Engineer: The target is an SCP2 domain-containing protein from Bacillaceae, and the site is a set of helices and neighboring loops. Our binder is a nanobody.

Target: MREYLEKVVDQCETRYHLQLLFPDTPFVLHFQCGTSGHSLSISNKGCNVLPDPHPDPNLTITAGDVRRLIALLEGNERLTSLVDKKEIEVRGGYRHLLFAESVLWLTRFHMVEPVSV

Starting binder: QVQLQESGGGLVQAGGSLRLSCTTSGFTFSDAAASWFRQAPGEEREFVGAINVSGSKTYYADSVKGRFTISRDNAKNTFYLQMNSLKTEDTAVYYCAAFSLADYYDVFGLGPPYWGQGTQVTVSS

Predicted complex (target, then binder):
């Protein structure tokens, strides 16, 4: 899961127009599956996967199956779609949910190696 | 409907100053960032600078850094471009562009989705 989060960070760091919309105070997004947890910090000062899970994230995304989190991070599924299907649970405010969905969708990587481009 | 209108352009002597305004409506201004662009005749549109949603960070093209300043006034729903020490090469139509994360999800990857009509700045020697 950490590998997929690092790719989201790479997109956050390279997409200049997206960075203009990041908050001054870090937005902390936590992903939990079983005992495994990772926190992503997003701000206009930088984005990174935190070394340890944050104790008080702005939004927590919980899945029983890590493949649901991977589908989300790969951009194959929208956050709200997975919540509507009850494949993941979210804890946090609605505005935080919308921010997280926008970031995760806009940072979906199409890192498909060029076949013949 | 989102609307942007630039104003404050005109004719100015080299070394002079102008302040451009970009007045916006139709979106939540406090959620928006903005960019300024310019286009001289026969040239492609050039990035001038940008301001983030909070106004805490500004970005400038090297050609204008130190001379131009971007600011915002949330009470007036307006972005500003203060242009000092103007040069003849600053002659162009200046465009304001604005965007927000929540309102313009898919367009963000292609650049700002909303543009004003532009305001002419002419710098004479």
């Amino acid at each position: 899961m950490r590998e997929y989060l690092e790719k989201v960070v790479d997109q956050c760091e390279t997409r200049y127009h997206l960075q203009l919309l990041f908050p001054d105070t870090p937005f902390v997004l936590h992903f939990q599956c079983g005992t495994s947890g990772h926190s992503l910090s997003i701000s206009n000062k930088g984005c990174n996967v935190l070394p340890d899970p944050h104790p008080d994230p702005n939004l927590t995304i919980t899945a029983g199956d890590v493949r649901r989190l991977i589908a989300l991070l790969e951009g194959n599924e929208r956050l709200t779609s997975l919540v509507d299907k009850k494949e993941i649970e979210v804890r946090g405010g609605y505005r935080h949910l919308l921010f997280a969905e926008s970031v995760l969708w806009l940072t979906r990587f199409h890192m498909v190696e060029p076949v013949s481009v | 409907q989102v609307q942007l209108q630039e104003s404050g352009g005109g004719l100015v002597q080299a070394g002079g100053s102008l302040r451009l305004s970009c007045t916006t409506s139709g979106f939540t201004f406090s959620d928006a960032a903005a960019s300024w662009f310019r286009q001289a005749p026969g040239e492609e549109r050039e990035f001038v600078g940008a301001i983030n949603v909070s106004g805490s960070k500004t970005y400038y093209a090297d050609s204008v850094k130190g001379r131009f300043t971007i600011s915002r006034d949330n009470a007036k729903n307006t972005f500003y471009l203060q242009m000092n020490s103007l040069k003849t090469e600053d002659t162009a139509v200046y465009y304001c562009a604005a965007f927000s994360l929540a309102d313009y999800y898919d367009v963000f990857g292609l650049g700002p989705p909303y543009w004003g009509q532009g305001t002419q700045v002419t710098v004479s020697s």

Analyst: None of these binders has been made or tested, so all structures and binding effects are predictions. Numbering is sequential along each chain. Each mutant is built on, and compared with, the best design so far, the incumbent.

Engineer: The binder's CDR2 Ser54 hydrogen-bonds to target Asp24. In CDR3, Phe108 rests on target Leu106, while Asp106 has no steady partner. Will the target be bound less tightly after Ser54Asn+Asp106Thr+Phe108Ser?

Analyst: Yes, less tightly, by prediction. No reliable pose emerges, so lost hydrogen bonding or aromatic packing is only a guess.

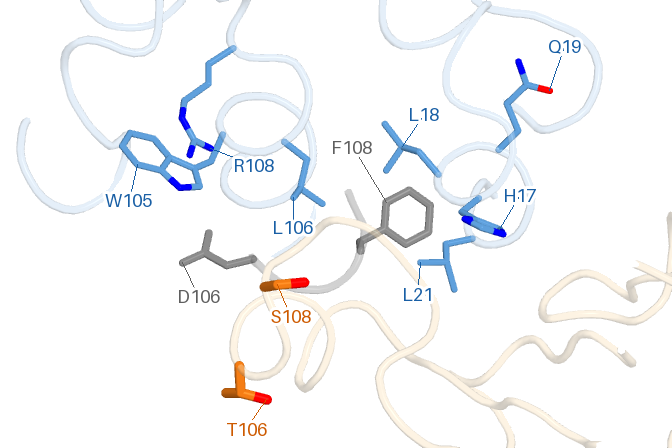
Phe108Ser+Asp106Thr is overlaid on the earlier pose near target Trp105 and Leu106, with old side chains gray, new ones orange and target residues blue. In every panel, a dashed line is a polar contact in that particular model; only those that persist from model to model count as bonds in the text.

Engineer: In CDR3, Ser100 grazes target Leu21 and Ala102 makes no lasting contact. Is binding lost with Ser100Thr+Ala102Arg?

Analyst: No, a gain is predicted, and both mutations are kept. Thr100 still only grazes and Arg102 has no steady partner, so the contacts don't explain it.

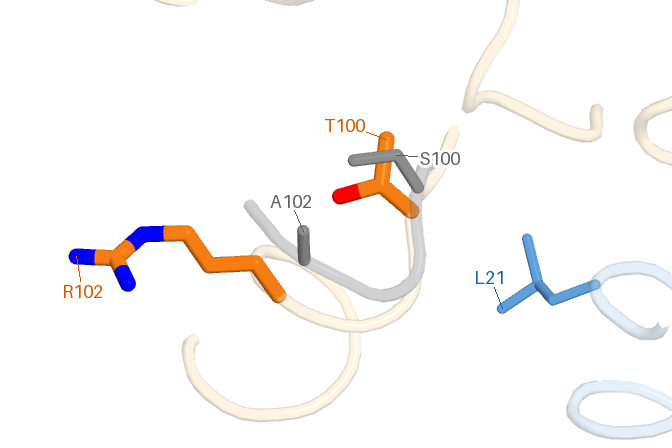
Ser100Thr+Ala102Arg is shown near target Leu21.

Engineer: CDR2's Val53 shares a backbone hydrogen bond with target Leu20 and touches target Leu21. Lys57 lies against target Asn44, bonding to its backbone. If we introduce Val53Pro+Lys57Leu, should we expect improvement?

Analyst: No, expect a steep decline, with no dependable pose. Proline lacks a backbone NH and leucine's side chain cannot hydrogen-bond, so both links may break.

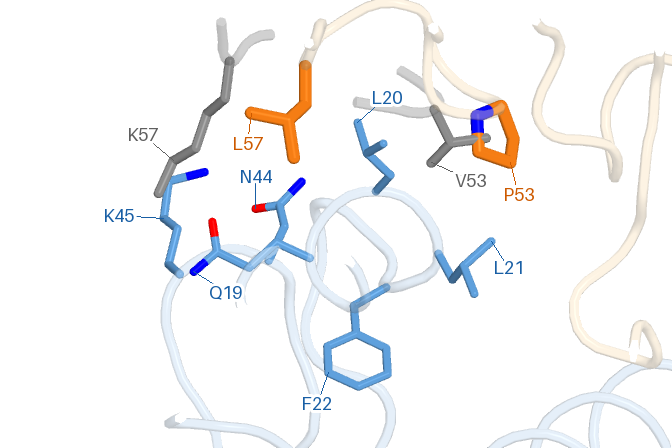
Val53Pro+Lys57Leu is shown with target Leu20, Leu21 and Asn44.

Engineer: CDR3's Leu101 nestles among target Leu21, Phe99 and Ser102, and Tyr105 meets target Leu106. Is Leu101Arg+Tyr105Phe a stronger binder than the incumbent?

Analyst: No, it is predicted to be far weaker and cannot be placed confidently. Burying a charge in a greasy patch is a plausible cause, though the mutations aren't separated.

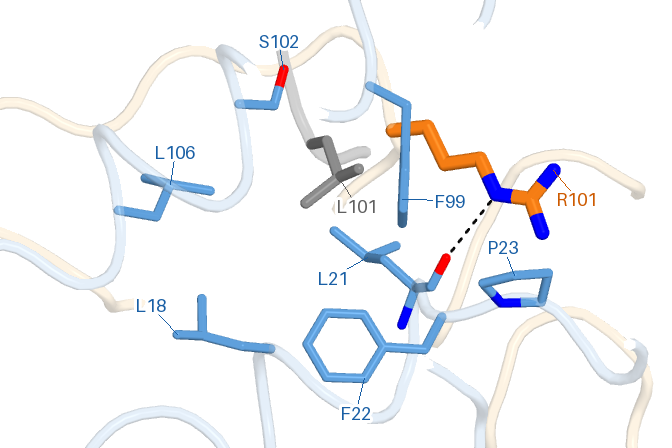
Leu101Arg is shown with target Leu21, Phe99 and Ser102.

Engineer: Beside the binder's Tyr105, Tyr104 covers target His17, Leu18, Leu21 and Leu106. Would Tyr104Ile+Tyr105Ile bind more weakly or more strongly?

Analyst: More weakly, the prediction suggests. Ile104 keeps only target Leu21 and Leu106, and Ile105 disengages. The binder's Arg102 gains a salt bridge to target Glu101 but approaches the like-charged target Arg78. Isoleucines probably cannot replace the rings' broad coverage.

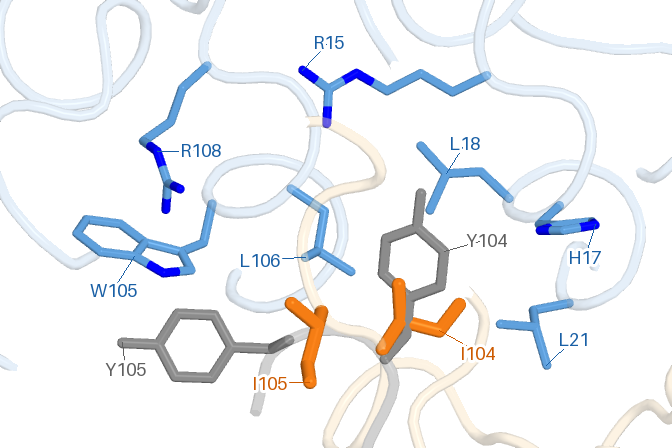
Tyr104Ile+Tyr105Ile is shown with target His17, Leu21 and Leu106.

Engineer: CDR3's Phe99 contacts target His17, Leu20 and Leu21, while Val107 and Leu110 lack steady partners. Following Phe99Tyr+Val107Ser+Leu110Gly, how does the binder compare?

Analyst: It is predicted to bind better and becomes the incumbent. Tyr99 hydrogen-bonds to target His17's backbone and side chain. The pose shifts: Arg102 pairs with target Glu101, and both Arg102 and Tyr105 reach target Ser102. The new hydroxyl may help, but three mutations arrive together.

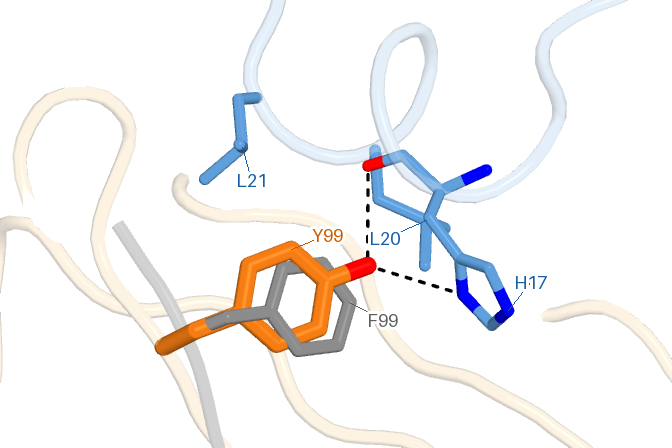
Phe99Tyr is shown with target His17, Leu20 and Leu21.

Engineer: CDR1's Ala34 brushes target Leu20, and Val53 still holds target Leu20 and Leu21. Will the target be bound less tightly after Ala34Leu+Val53Thr?

Analyst: Yes, less tightly in the model. Leu34 makes no steady contact and Thr53 keeps valine's, which explains little. Bulk at 34 or polarity at 53 might be responsible.

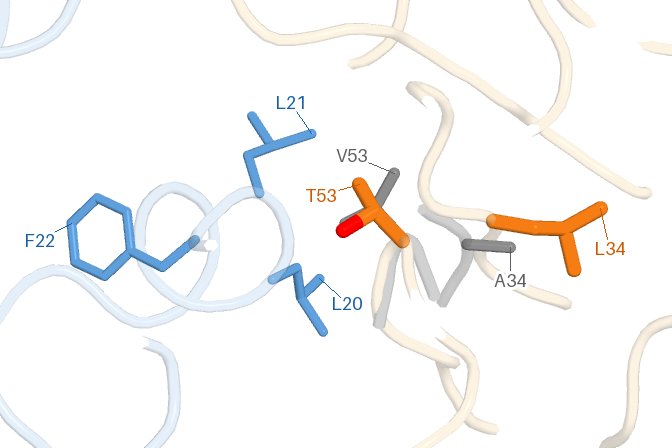
Ala34Leu+Val53Thr is shown with target Leu20, Leu21 and Phe22.

Engineer: CDR2's Ile51 skims target Leu20. Arg102 salt-bridges target Glu101 and hydrogen-bonds to target Ser102. Is binding lost with Ile51Leu+Arg102Gly?

Analyst: Yes, predicted binding declines. Leu51 skims as before, Gly102 makes neither bond, and framework Phe47 leaves target Tyr16. Losing arginine's polar links is the likelier cause.

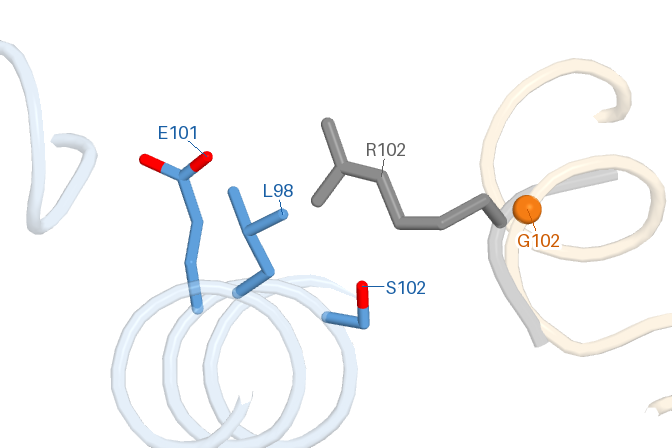
Arg102Gly is shown with target Leu98, Glu101 and Ser102.

Engineer: CDR2's Asn52 leans on target Leu20, with Val53 and Arg102 engaged as before. Should we expect improvement from Asn52Leu+Val53Ile+Arg102Glu?

Analyst: No, expect a large decline and no trustworthy pose. Glutamate could repel target Glu101, and the reshaped CDR2 may fit poorly.

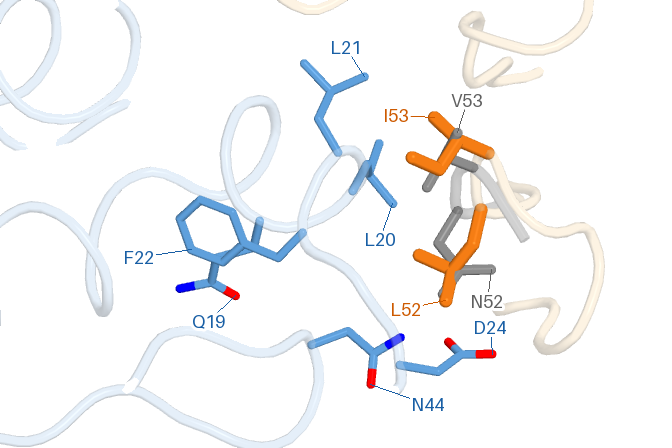
Asn52Leu+Val53Ile is shown with target Leu20, Leu21 and Asp24.

Engineer: The binder's Asn52 and Val53 both engage target Leu20. Is Asn52Ser+Val53Pro stronger than the incumbent?

Analyst: No, weaker, as modelled. Ser52 keeps its contact, but Pro53 loses the backbone bond. The binder's Ala33 and Ala50 slip off target Leu20 and Arg102's salt bridge breaks, suggesting the backbone bond helps align the interface.

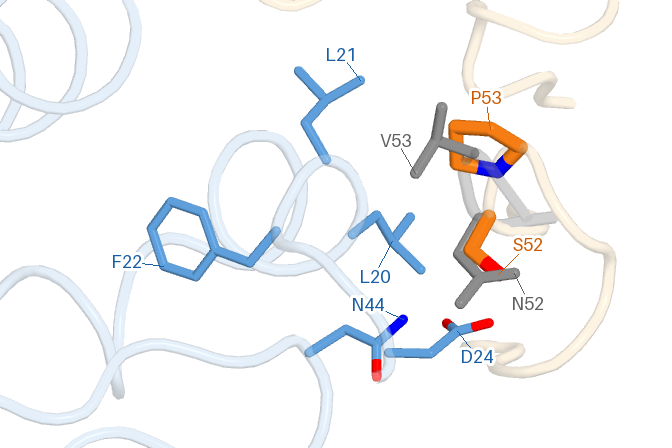
Asn52Ser+Val53Pro is shown with target Leu20 and Leu21.

Engineer: The binder's Ser54 bonds to target Asp24, Tyr99 bonds to target His17, and Leu101 sits against target Leu21 and Phe99. Would Ser54Tyr+Tyr99Leu+Leu101Val be weaker or stronger?

Analyst: Much weaker, by prediction, with no credible pose. It may sacrifice hydrogen bonds at two places while shortening a hydrophobic anchor.

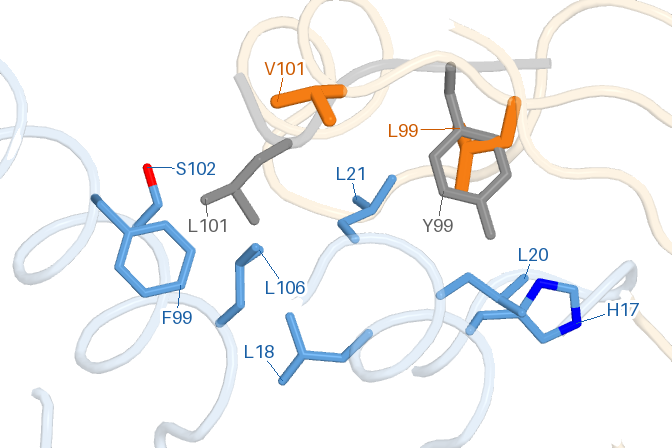
Tyr99Leu+Leu101Val is shown with target His17, Leu21 and Phe99.

Engineer: CDR2's Tyr59 lies across target Tyr16 and Leu20, and Thr100 just reaches target Leu21. How does binding compare following Tyr59His+Thr100Phe?

Analyst: It is computed to be far worse. His59 disengages and Phe100 gains nothing. Phe47's packing, Arg102's salt bridge and Tyr99's bond to the target backbone also go. The smaller ring at 59 or the bulk at 100 could unseat the binder.

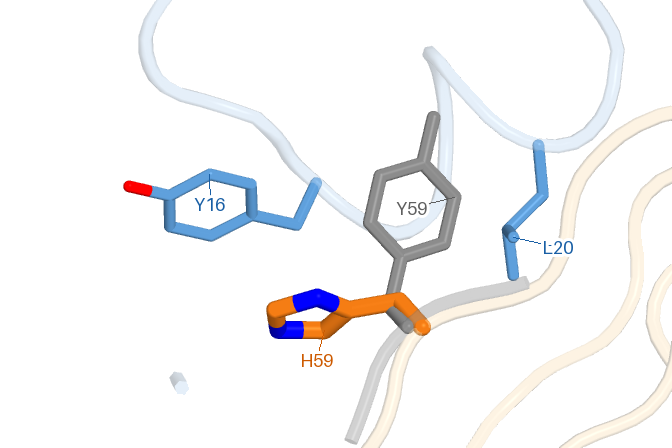
Tyr59His is shown with target Tyr16 and Leu20.

Engineer: Flanking the binder's Thr100, Tyr99 holds target His17 and Arg102 holds target Glu101 and Ser102. Will the target be bound less tightly after the reversion Tyr99Phe+Thr100Ser+Arg102Ala?

Analyst: Yes, far less tightly, in the prediction. Phe99 packs without hydrogen bonds, Ser100 grazes, and Ala102 has no partner. The binder's Phe47, Tyr104 and Pro112 each lose a contact too, so the polar links probably steady the wider interface.

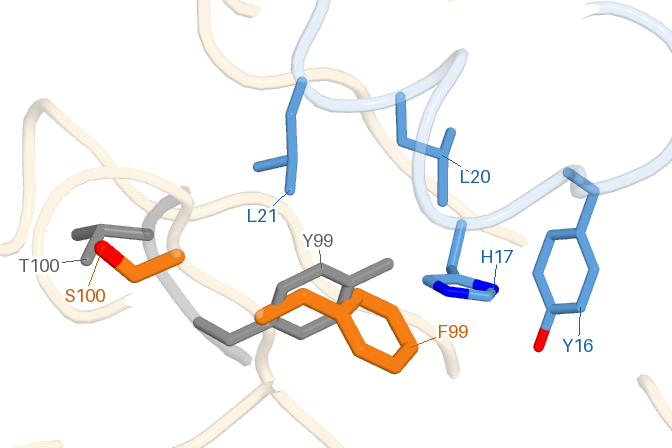
Tyr99Phe+Thr100Ser is shown with target His17, Leu20 and Leu21.

Engineer: While Tyr99 grips target His17, Tyr105 now hydrogen-bonds to target Arg78 and covers target Glu101, Ser102 and Trp105. Is binding lost with Tyr99Ala+Tyr105His?

Analyst: Yes, modelled binding declines. Ala99 merely brushes target Leu21, and His105 has no stable contact. New packing by the binder's Ala33 and Phe108 apparently cannot make up for two tyrosines.

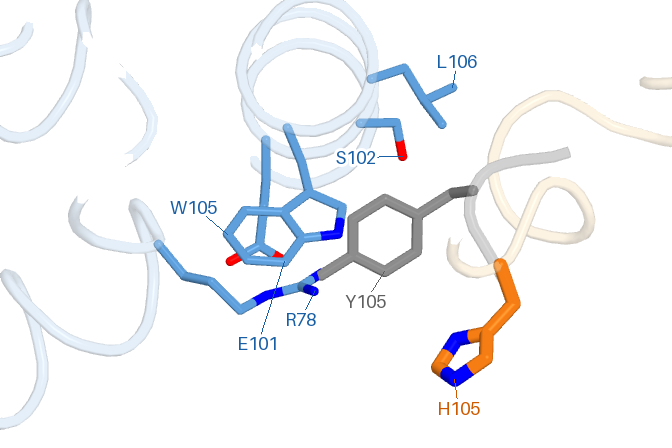
Tyr105His is shown with target Arg78, Glu101 and Trp105.

Engineer: Lys57 bonds to target Asn44's backbone, and Arg102 to target Glu101 and Ser102. If we introduce Lys57Tyr+Arg102Gln, should the binder improve?

Analyst: No, expect a decline. Neither replacement finds a steady partner, and Tyr59 leaves target Leu20. Long, positive side chains probably suit these oxygen-bearing partners better.

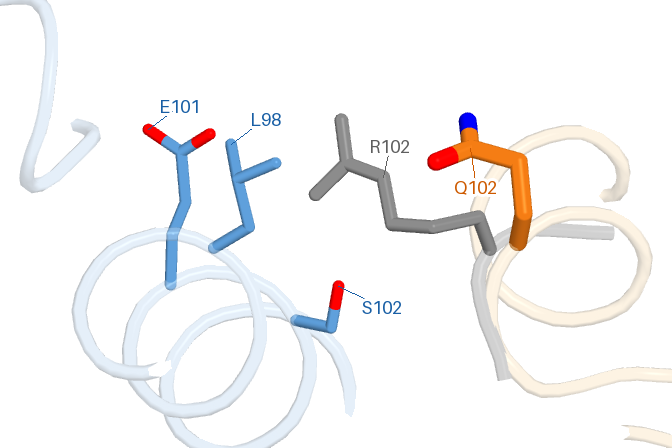
Arg102Gln is shown with target Leu98, Glu101 and Ser102.

Engineer: In CDR3, Asp106 remains unpartnered, and Phe108 now only skims target Arg78, Trp105, Leu106 and Arg108. Is Asp106Tyr+Phe108Tyr stronger than the incumbent?

Analyst: Yes, it is predicted to be stronger, and both mutations are kept. Tyr106 has no steady contact, Tyr108 also brushes target Met111, and Arg102 gains a hydrogen bond to target Leu98's backbone. The mutated residues' own contacts explain little, so the benefit may be indirect.

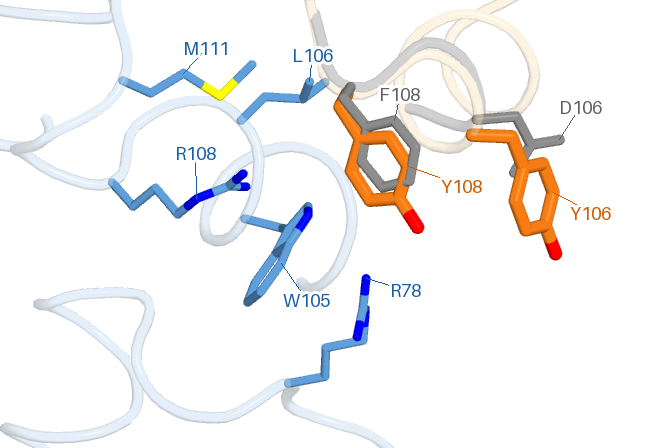
Asp106Tyr+Phe108Tyr is shown with target Arg78, Trp105 and Met111.

Engineer: Which design is best overall?

Analyst: That one, carrying Phe99Tyr+Ser100Thr+Ala102Arg+Asp106Tyr+Val107Ser+Phe108Tyr+Leu110Gly. It is predicted to bind far better than the start, with a confidently modelled interface.

Final binder: QVQLQESGGGLVQAGGSLRLSCTTSGFTFSDAAASWFRQAPGEEREFVGAINVSGSKTYYADSVKGRFTISRDNAKNTFYLQMNSLKTEDTAVYYCAAYTLRDYYYSYGGGPPYWGQGTQVTVSS

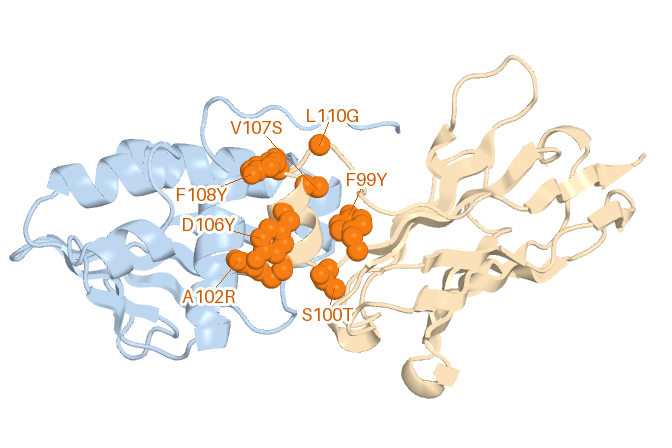
The whole complex shows the target in pale blue and the binder in pale orange, with side chains that differ from the start as orange spheres.

Engineer: What does this target want from a binder?

Analyst: The predictions favor covering target Leu20 and Leu21 and surrounding that greasy patch with polar bonds. In CDR2, that means Val53 with its backbone bond, a small donor at 54 for target Asp24, Lys57 for target Asn44, and Tyr59's ring. In CDR3, they favor Tyr99 bonding to target His17, hydrophobic Leu101, positive Arg102 facing target Glu101, and broad tyrosines at 104 and 105.

They disfavor binders with proline at 53, charge at 101, neutral or acidic replacements for Arg102, or smaller residues in place of the contacting tyrosines. Since every mutant combines mutations, each single-position preference remains an inference.